The target is the CRISPR-associated protein Cas2 from Campylobacterales.

Target sequence: MENIELVVILDVENLKDKEKFEKHLKKEGFNIVPEEEFVYTGISSTTTFSTKAYILEVFKKGLQKTEFDSCNMVFLLNETPYPPYIYDKTTNDFEEVK

Starting nanobody binder, numbered sequentially along the chain: EVQLVESGGGLVQPGRSLTLSCAASGFTVIWYRMGWYRQAPGKQRELVAAILAIQPRYADSVKGRFTISRDNAKNSIYLQMNSLRPEDTALYYCARTTYLRSDSPNAVWGQGTQVTVSS

All structures and binding effects here are computed and await experimental confirmation.

## Design 1: positions 54, 55 and 101

Variant p.Ile54Tyr + p.Gln55Asn + p.Arg101Lys is predicted to be strongly affinity-enhancing and becomes the reference, the best design so far, on which new mutations are made. In the binder's CDR2 loop, Tyr54 keeps the contact with target Ile86 and also reaches Val97. The shorter Asn55 trades a hydrogen bond to target Glu13 for bonds to Asp11, Ser70 and Asn72. In CDR3, Lys101 keeps the backbone hydrogen bond to target Glu36 but loses the packing and salt bridge. The CDR2 gains may outweigh that loss, though no mutation is isolated.

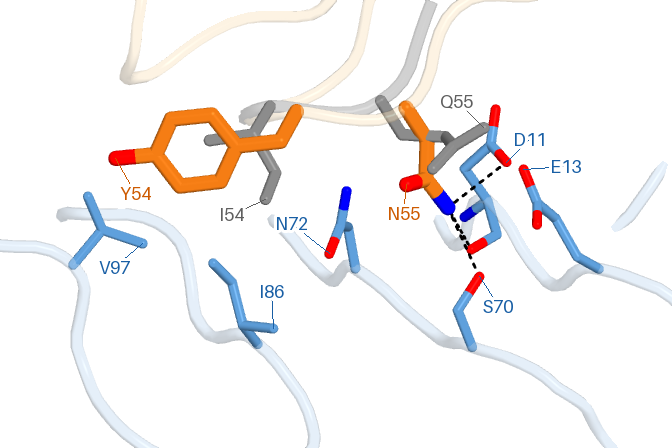
Binder p.Gln55Asn and p.Ile54Tyr, old side chains gray and new ones orange, with target Asp11, Glu13, Ser70, Asn72, Ile86 and Val97 in blue. Dashes in these pictures mark polar contacts in a single prediction; the text follows the consensus of the predictions, so the two can differ.

## Design 2: three histidines

For this binder, p.Tyr54His + p.Asn55His + p.Lys101His is expected to hinder binding severely. The variant cannot be placed reliably on the target, so its contacts are unknown. A histidine ring at 55 may fail to reproduce the amide's hydrogen bonds to target Asp11, Ser70 and Asn72.

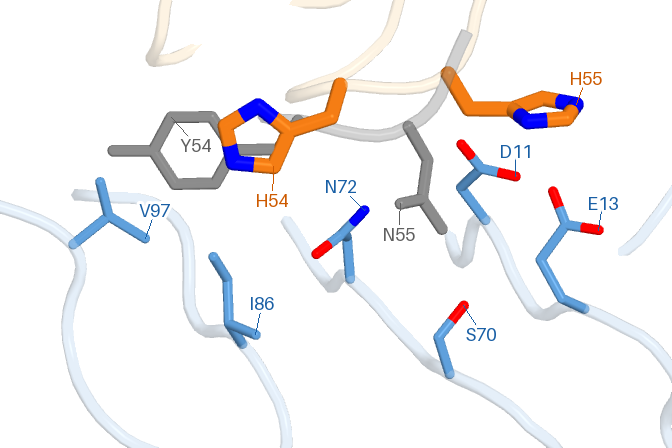
Mutations p.Asn55His and p.Tyr54His near target Asp11, Asn72 and Ile86.

## Design 3: positions 32, 52 and 57

The conservative set p.Tyr32Phe + p.Leu52Val + p.Arg57Lys in the binder weakens predicted binding. Phe32 still rests against target Pro81. The shorter Val52 keeps target Ile9, Asp11 and Val74 but loses Met73 and Asn72, including a backbone hydrogen bond to the latter. The salt bridge from position 57 moves from target Asp11 to Glu37. Neighboring contacts shift too, so the cost may be spread across the interface.

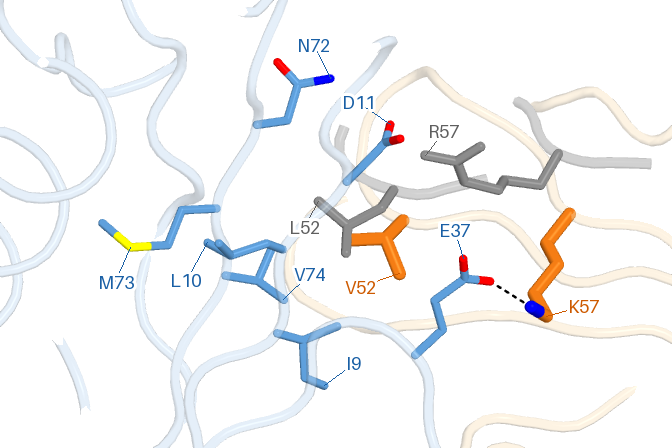
Mutations p.Leu52Val and p.Arg57Lys near target Ile9, Asp11, Glu37 and Val74.

## Design 4: positions 30, 31 and 99

Relative to the reference, p.Ile30Phe + p.Trp31Val + p.Tyr99Lys greatly weakens the modelled association, and no dependable complex emerges. Ile30 only grazes the target, but Trp31 in CDR1 lies along target Pro81, Tyr82 and Pro83, and Tyr99 covers target Val33, Glu36 and Val39. Aromatic rings suit proline and valine surfaces, so losing both rings is a plausible cause.

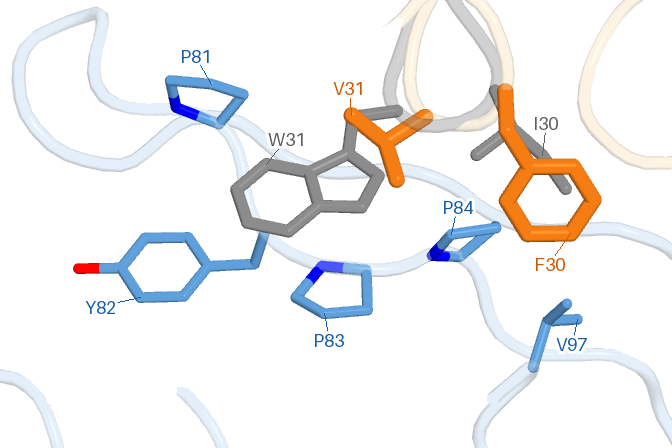
Mutations p.Trp31Val and p.Ile30Phe, overlaid on the reference pose, near target Pro81 to Pro84.

## Design 5: positions 31, 55 and 99

The binder receives p.Trp31Ile + p.Asn55Arg + p.Tyr99Ser. The predicted outcome is a steep decline, with the binding geometry unresolved. The same two rings disappear, while a long, charged arginine replaces the compact amide beside target Asp11 and Asn72. Any of these could contribute.

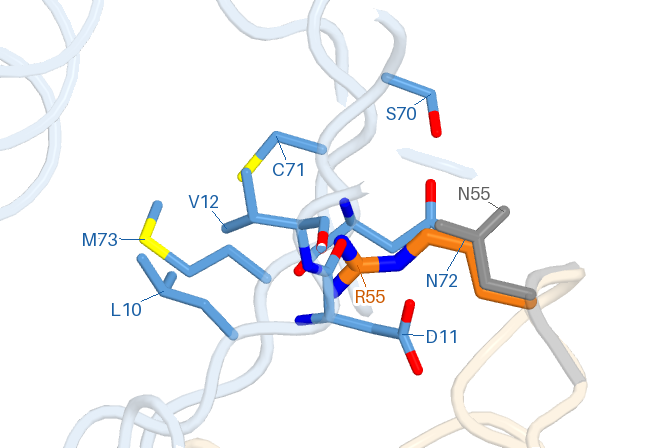
Mutation p.Asn55Arg, overlaid on the reference pose, near target Asp11, Ser70 and Asn72.

## Design 6: positions 30, 99 and 106

When p.Ile30Thr + p.Tyr99Gly + p.Asn106Phe is introduced, the computed complex is far weaker and its arrangement uncertain. Glycine leaves no side chain to cover target Val33 and Val39 and may loosen CDR3. Phenylalanine's side chain cannot replace the hydrogen bond from Asn106 to target Glu79.

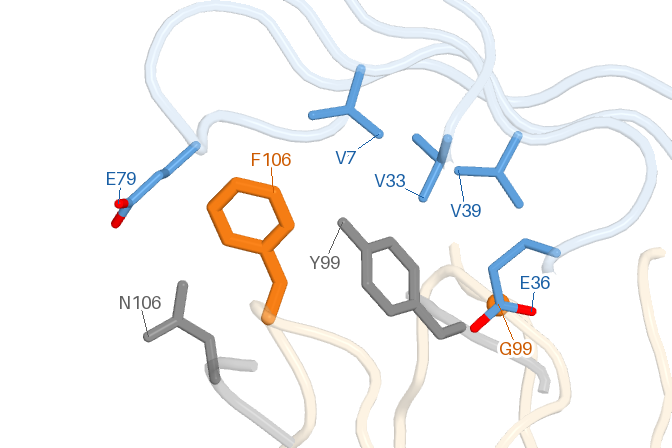
Mutations p.Tyr99Gly and p.Asn106Phe near target Val33, Val39 and Glu79.

## Design 7: positions 53, 54 and 101

Variant p.Ala53Leu + p.Tyr54Met + p.Lys101Asp is predicted to be strongly affinity-lowering, with no trustworthy placement. Ala53 fits against target Asn72 and Pro84, where leucine may be too bulky. Asp101 would also bring negative charge toward target Glu36.

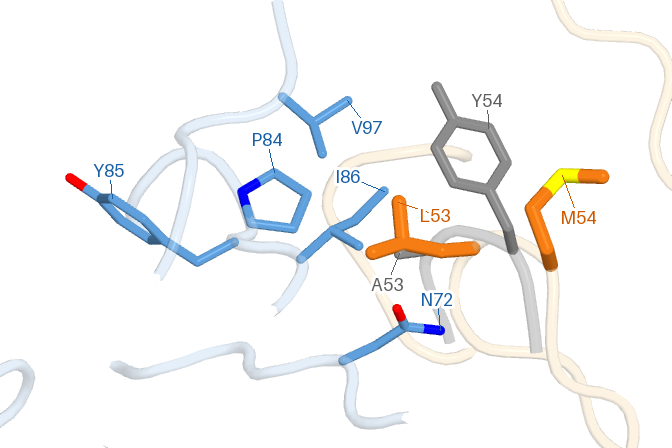
Mutations p.Ala53Leu and p.Tyr54Met near target Asn72, Pro84 and Ile86.

## Design 8: positions 31, 54 and 99

For this binder, p.Trp31Ile + p.Tyr54Val + p.Tyr99Ser is expected to hinder binding greatly. Three aromatic side chains shrink, and no clear binding mode remains. As in designs 4 and 5, Trp31 and Tyr99 go together, so their separate contributions are unknown.

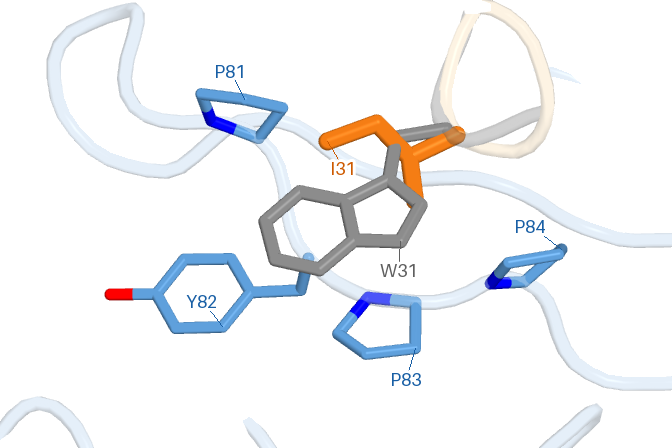
Mutation p.Trp31Ile, overlaid on the reference pose, near target Pro81 to Pro84.

## Design 9: position 100

The single mutation p.Leu100Asp in the binder sharply weakens predicted binding and leaves the docking uncertain. Leu100 meets target Glu36 through a backbone hydrogen bond, which aspartate could also make. Repulsion between the acids may matter in this sequence context, but the contacts do not settle it.

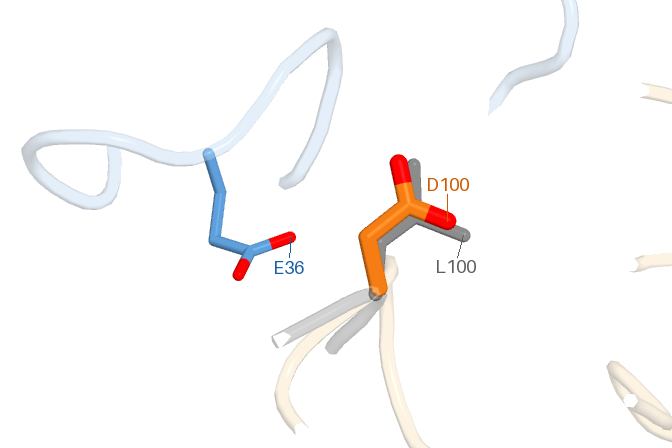
Mutation p.Leu100Asp, overlaid on the reference pose, beside target Glu36.

## Design 10: position 54

Relative to the reference, still design 1, p.Tyr54Thr strengthens the modelled association and is carried forward. Threonine gives up target Val97, stays against Ile86 and adds a hydrogen bond to Asn72. This isolated mutation shows that the predictions need no ring here. A small side chain offering both a methyl and a hydroxyl seems to suit this mixed surface better.

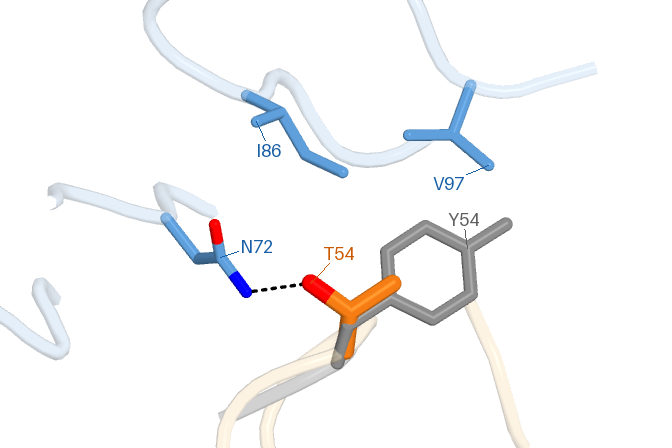
Mutation p.Tyr54Thr with target Asn72, Ile86 and Val97.

## Design 11: positions 55, 98 and 100

The binder now receives p.Asn55Gln + p.Thr98Leu + p.Leu100Asp. The predicted outcome is an improvement, making this the reference. Gln55 regains the hydrogen bond to target Glu13 at the expense of those Asn55 made. Leu98 offers target Ile9 a larger hydrophobic partner, while binder Arg33 and Leu52 gain contacts with target Ile9 and Leu10, respectively.

Asp100 keeps the backbone bond to target Glu36 despite their like charges. It was harmful alone in design 9, so its effect appears to depend on its neighbors, and it may simply be tolerated here.

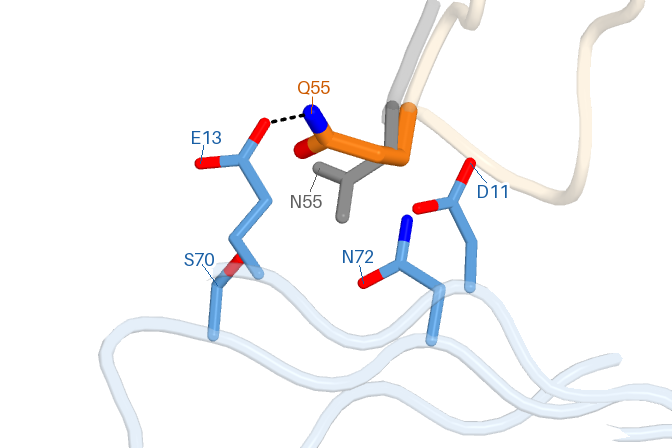
Mutation p.Asn55Gln with target Asp11, Glu13, Ser70 and Asn72.

## Design 12: positions 32, 98 and 106

When p.Tyr32Glu + p.Leu98Lys + p.Asn106Ser is introduced, the computed complex is much weaker and poorly defined. Charges replace side chains that cover nonpolar target residues: Leu76 and Pro81 for Tyr32, Ile9 for Leu98. Burying those charges is probably costly, and serine may fall short of target Glu79.

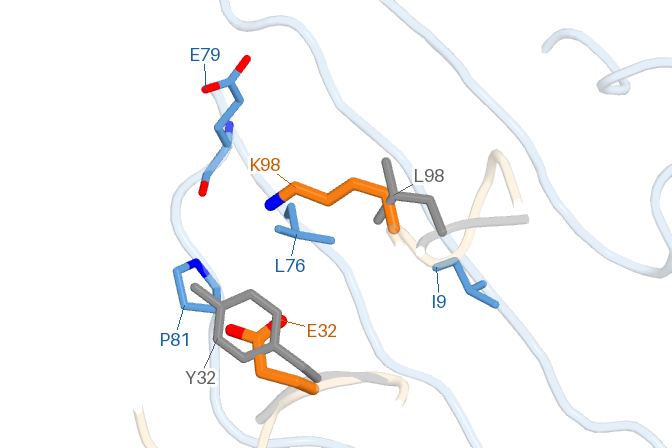
Mutations p.Leu98Lys and p.Tyr32Glu, overlaid on the reference pose, near target Ile9, Leu76 and Pro81.

## Design 13: position 57

Variant p.Arg57Tyr is predicted to be strongly affinity-lowering and yields no reliable complex. Arg57 only brushes target Asp11 in this reference, so direct contacts do not explain the size of the loss. Its positive charge may help near this acidic surface.

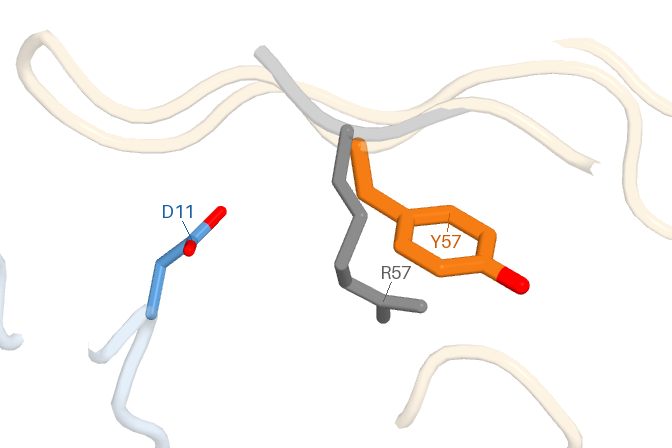
Mutation p.Arg57Tyr, overlaid on the reference pose, beside target Asp11.

## Design 14: position 55

For this binder, p.Gln55Arg is expected to hinder binding severely. Arginine replaces the amide's hydrogen bond to target Glu13 with salt bridges to Asp11 and Glu13 and a hydrogen bond to Ser70, while binder Leu52 loses target Leu10. The contacts look attractive, but stripping water from the charges or accommodating the longer chain may cost more than they return.

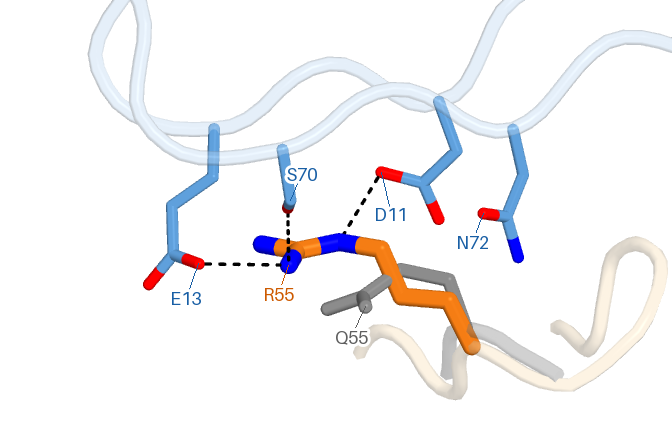
Mutation p.Gln55Arg with target Asp11, Glu13, Ser70 and Asn72.

## Design 15: positions 54, 101 and 106

The combination p.Thr54Arg + p.Lys101His + p.Asn106Arg in the binder greatly weakens predicted binding, with no settled orientation. It puts several polar links at risk: Thr54 to target Asn72, Asn106 to target Glu79, and the salt bridge Lys101 now makes with target Glu35. Histidine, mostly neutral, is probably a poor substitute in that bridge.

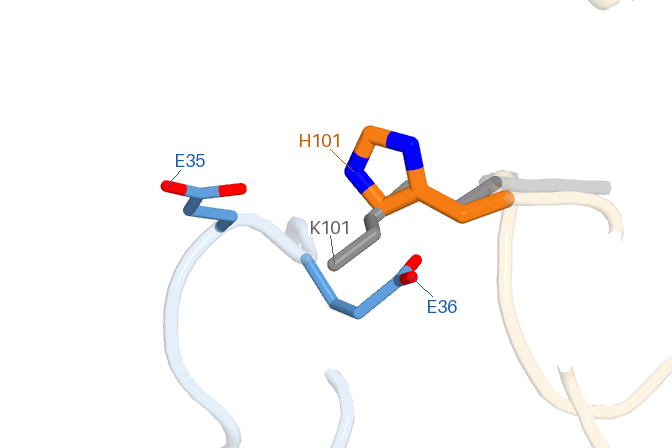
Mutation p.Lys101His beside target Glu35 and Glu36.

## Design 16: positions 32, 98 and 99

Relative to the reference, p.Tyr32His + p.Leu98Phe + p.Tyr99Val sharply weakens the modelled association. The new contacts cannot be read reliably. Phe98 may crowd target Ile9, Val99 may leave target Val33 and Val39 uncovered, and His32 offers target Leu76 and Pro81 less nonpolar surface.

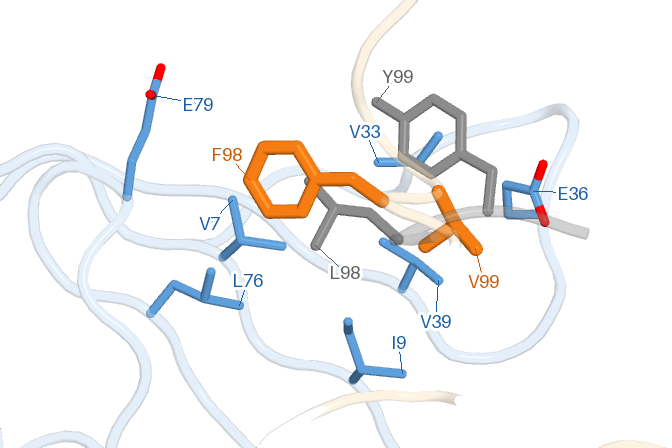
Mutations p.Leu98Phe and p.Tyr99Val near target Ile9, Val33 and Val39.

## Design 17: positions 30, 100 and 101

The binder receives p.Ile30Trp + p.Asp100Asn + p.Lys101Arg. The predicted outcome is a large decline. Trp30 settles against target Pro84 and Val97, hydrogen bonding to the latter's backbone, and Asn100 removes the like-charge pairing with target Glu36. However, position 101 loses its salt bridge to target Glu35 and its packing against Glu36, and Asn106 lets go of target Glu79. These CDR3 losses may outweigh the gains.

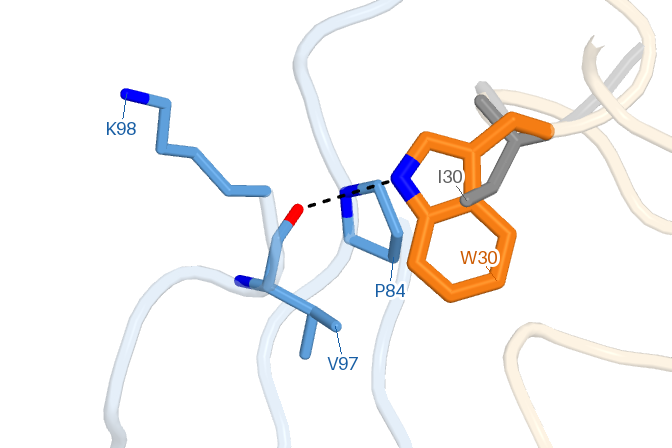
Mutation p.Ile30Trp with target Pro84, Val97 and Lys98.

## Design 18: positions 31, 55 and 99

When p.Trp31Ile + p.Gln55Arg + p.Tyr99Ser is introduced, the computed complex is far weaker and lacks a credible geometry. These are the residues tried in design 5, and the newer reference does not rescue them. Arg55 is already harmful alone, so the cost of losing the rings cannot be separated out.

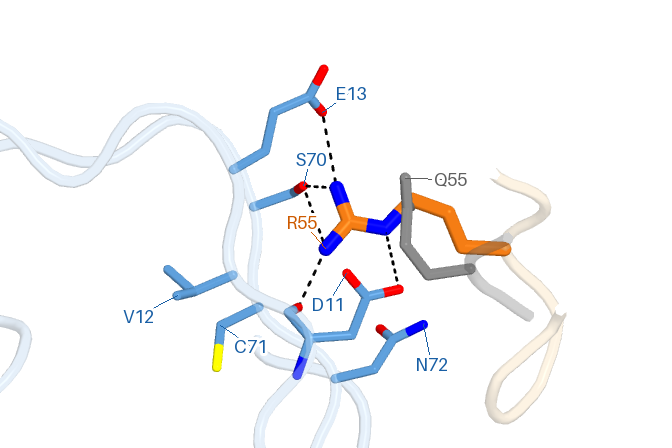
Mutation p.Gln55Arg near target Asp11, Glu13, Ser70 and Asn72.

## Design 19: positions 30, 32 and 99

Variant p.Ile30Pro + p.Tyr32Thr + p.Tyr99Phe is predicted to be strongly affinity-lowering, and its placement is unclear. Proline may distort CDR1, and threonine removes the ring that meets target Leu76 and Pro81. Phe99 loses only a hydroxyl, whose importance this combination cannot establish.

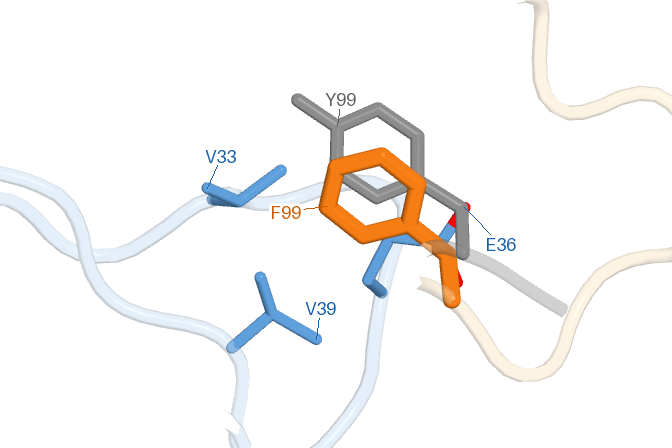
Mutation p.Tyr99Phe with target Val33, Glu36 and Val39.

## The resulting binder

Design 11 ranks best overall, with a confidently modelled interface and far better predicted binding than the start. It differs from the start by p.Ile54Thr + p.Thr98Leu + p.Leu100Asp + p.Arg101Lys, position 55 having returned to glutamine.

Final sequence: EVQLVESGGGLVQPGRSLTLSCAASGFTVIWYRMGWYRQAPGKQRELVAAILATQPRYADSVKGRFTISRDNAKNSIYLQMNSLRPEDTALYYCARTLYDKSDSPNAVWGQGTQVTVSS

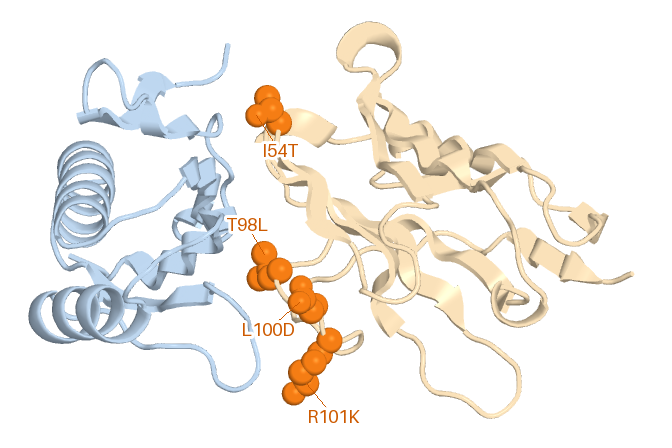
The final complex, target pale blue and binder pale orange, with side chains that differ from the start as orange spheres.

## What this target wants

The predictions favor a binder with leucines at 52 and 98 against target Ile9, and aromatic rings on the other nonpolar patches: Trp31 and Tyr32 around target Pro81, and Tyr99 over target Val33 and Val39. Support for these comes from combined mutations.

In CDR2, they favor small Ala53 and Thr54 beside target Asn72, a neutral amide at 55 near target Asp11, and retaining Arg57. In CDR3, they favor Lys101 and Asn106 as partners for target Glu35 and Glu79, with backbone hydrogen bonds from positions 100 and 101 to target Glu36.

They argue most directly against arginine at 55 and tyrosine at 57, and accept aspartate at 100 only in some contexts. They also suggest avoiding bulk at 53, charges on the nonpolar patches, and loss of the rings at 31, 32 and 99.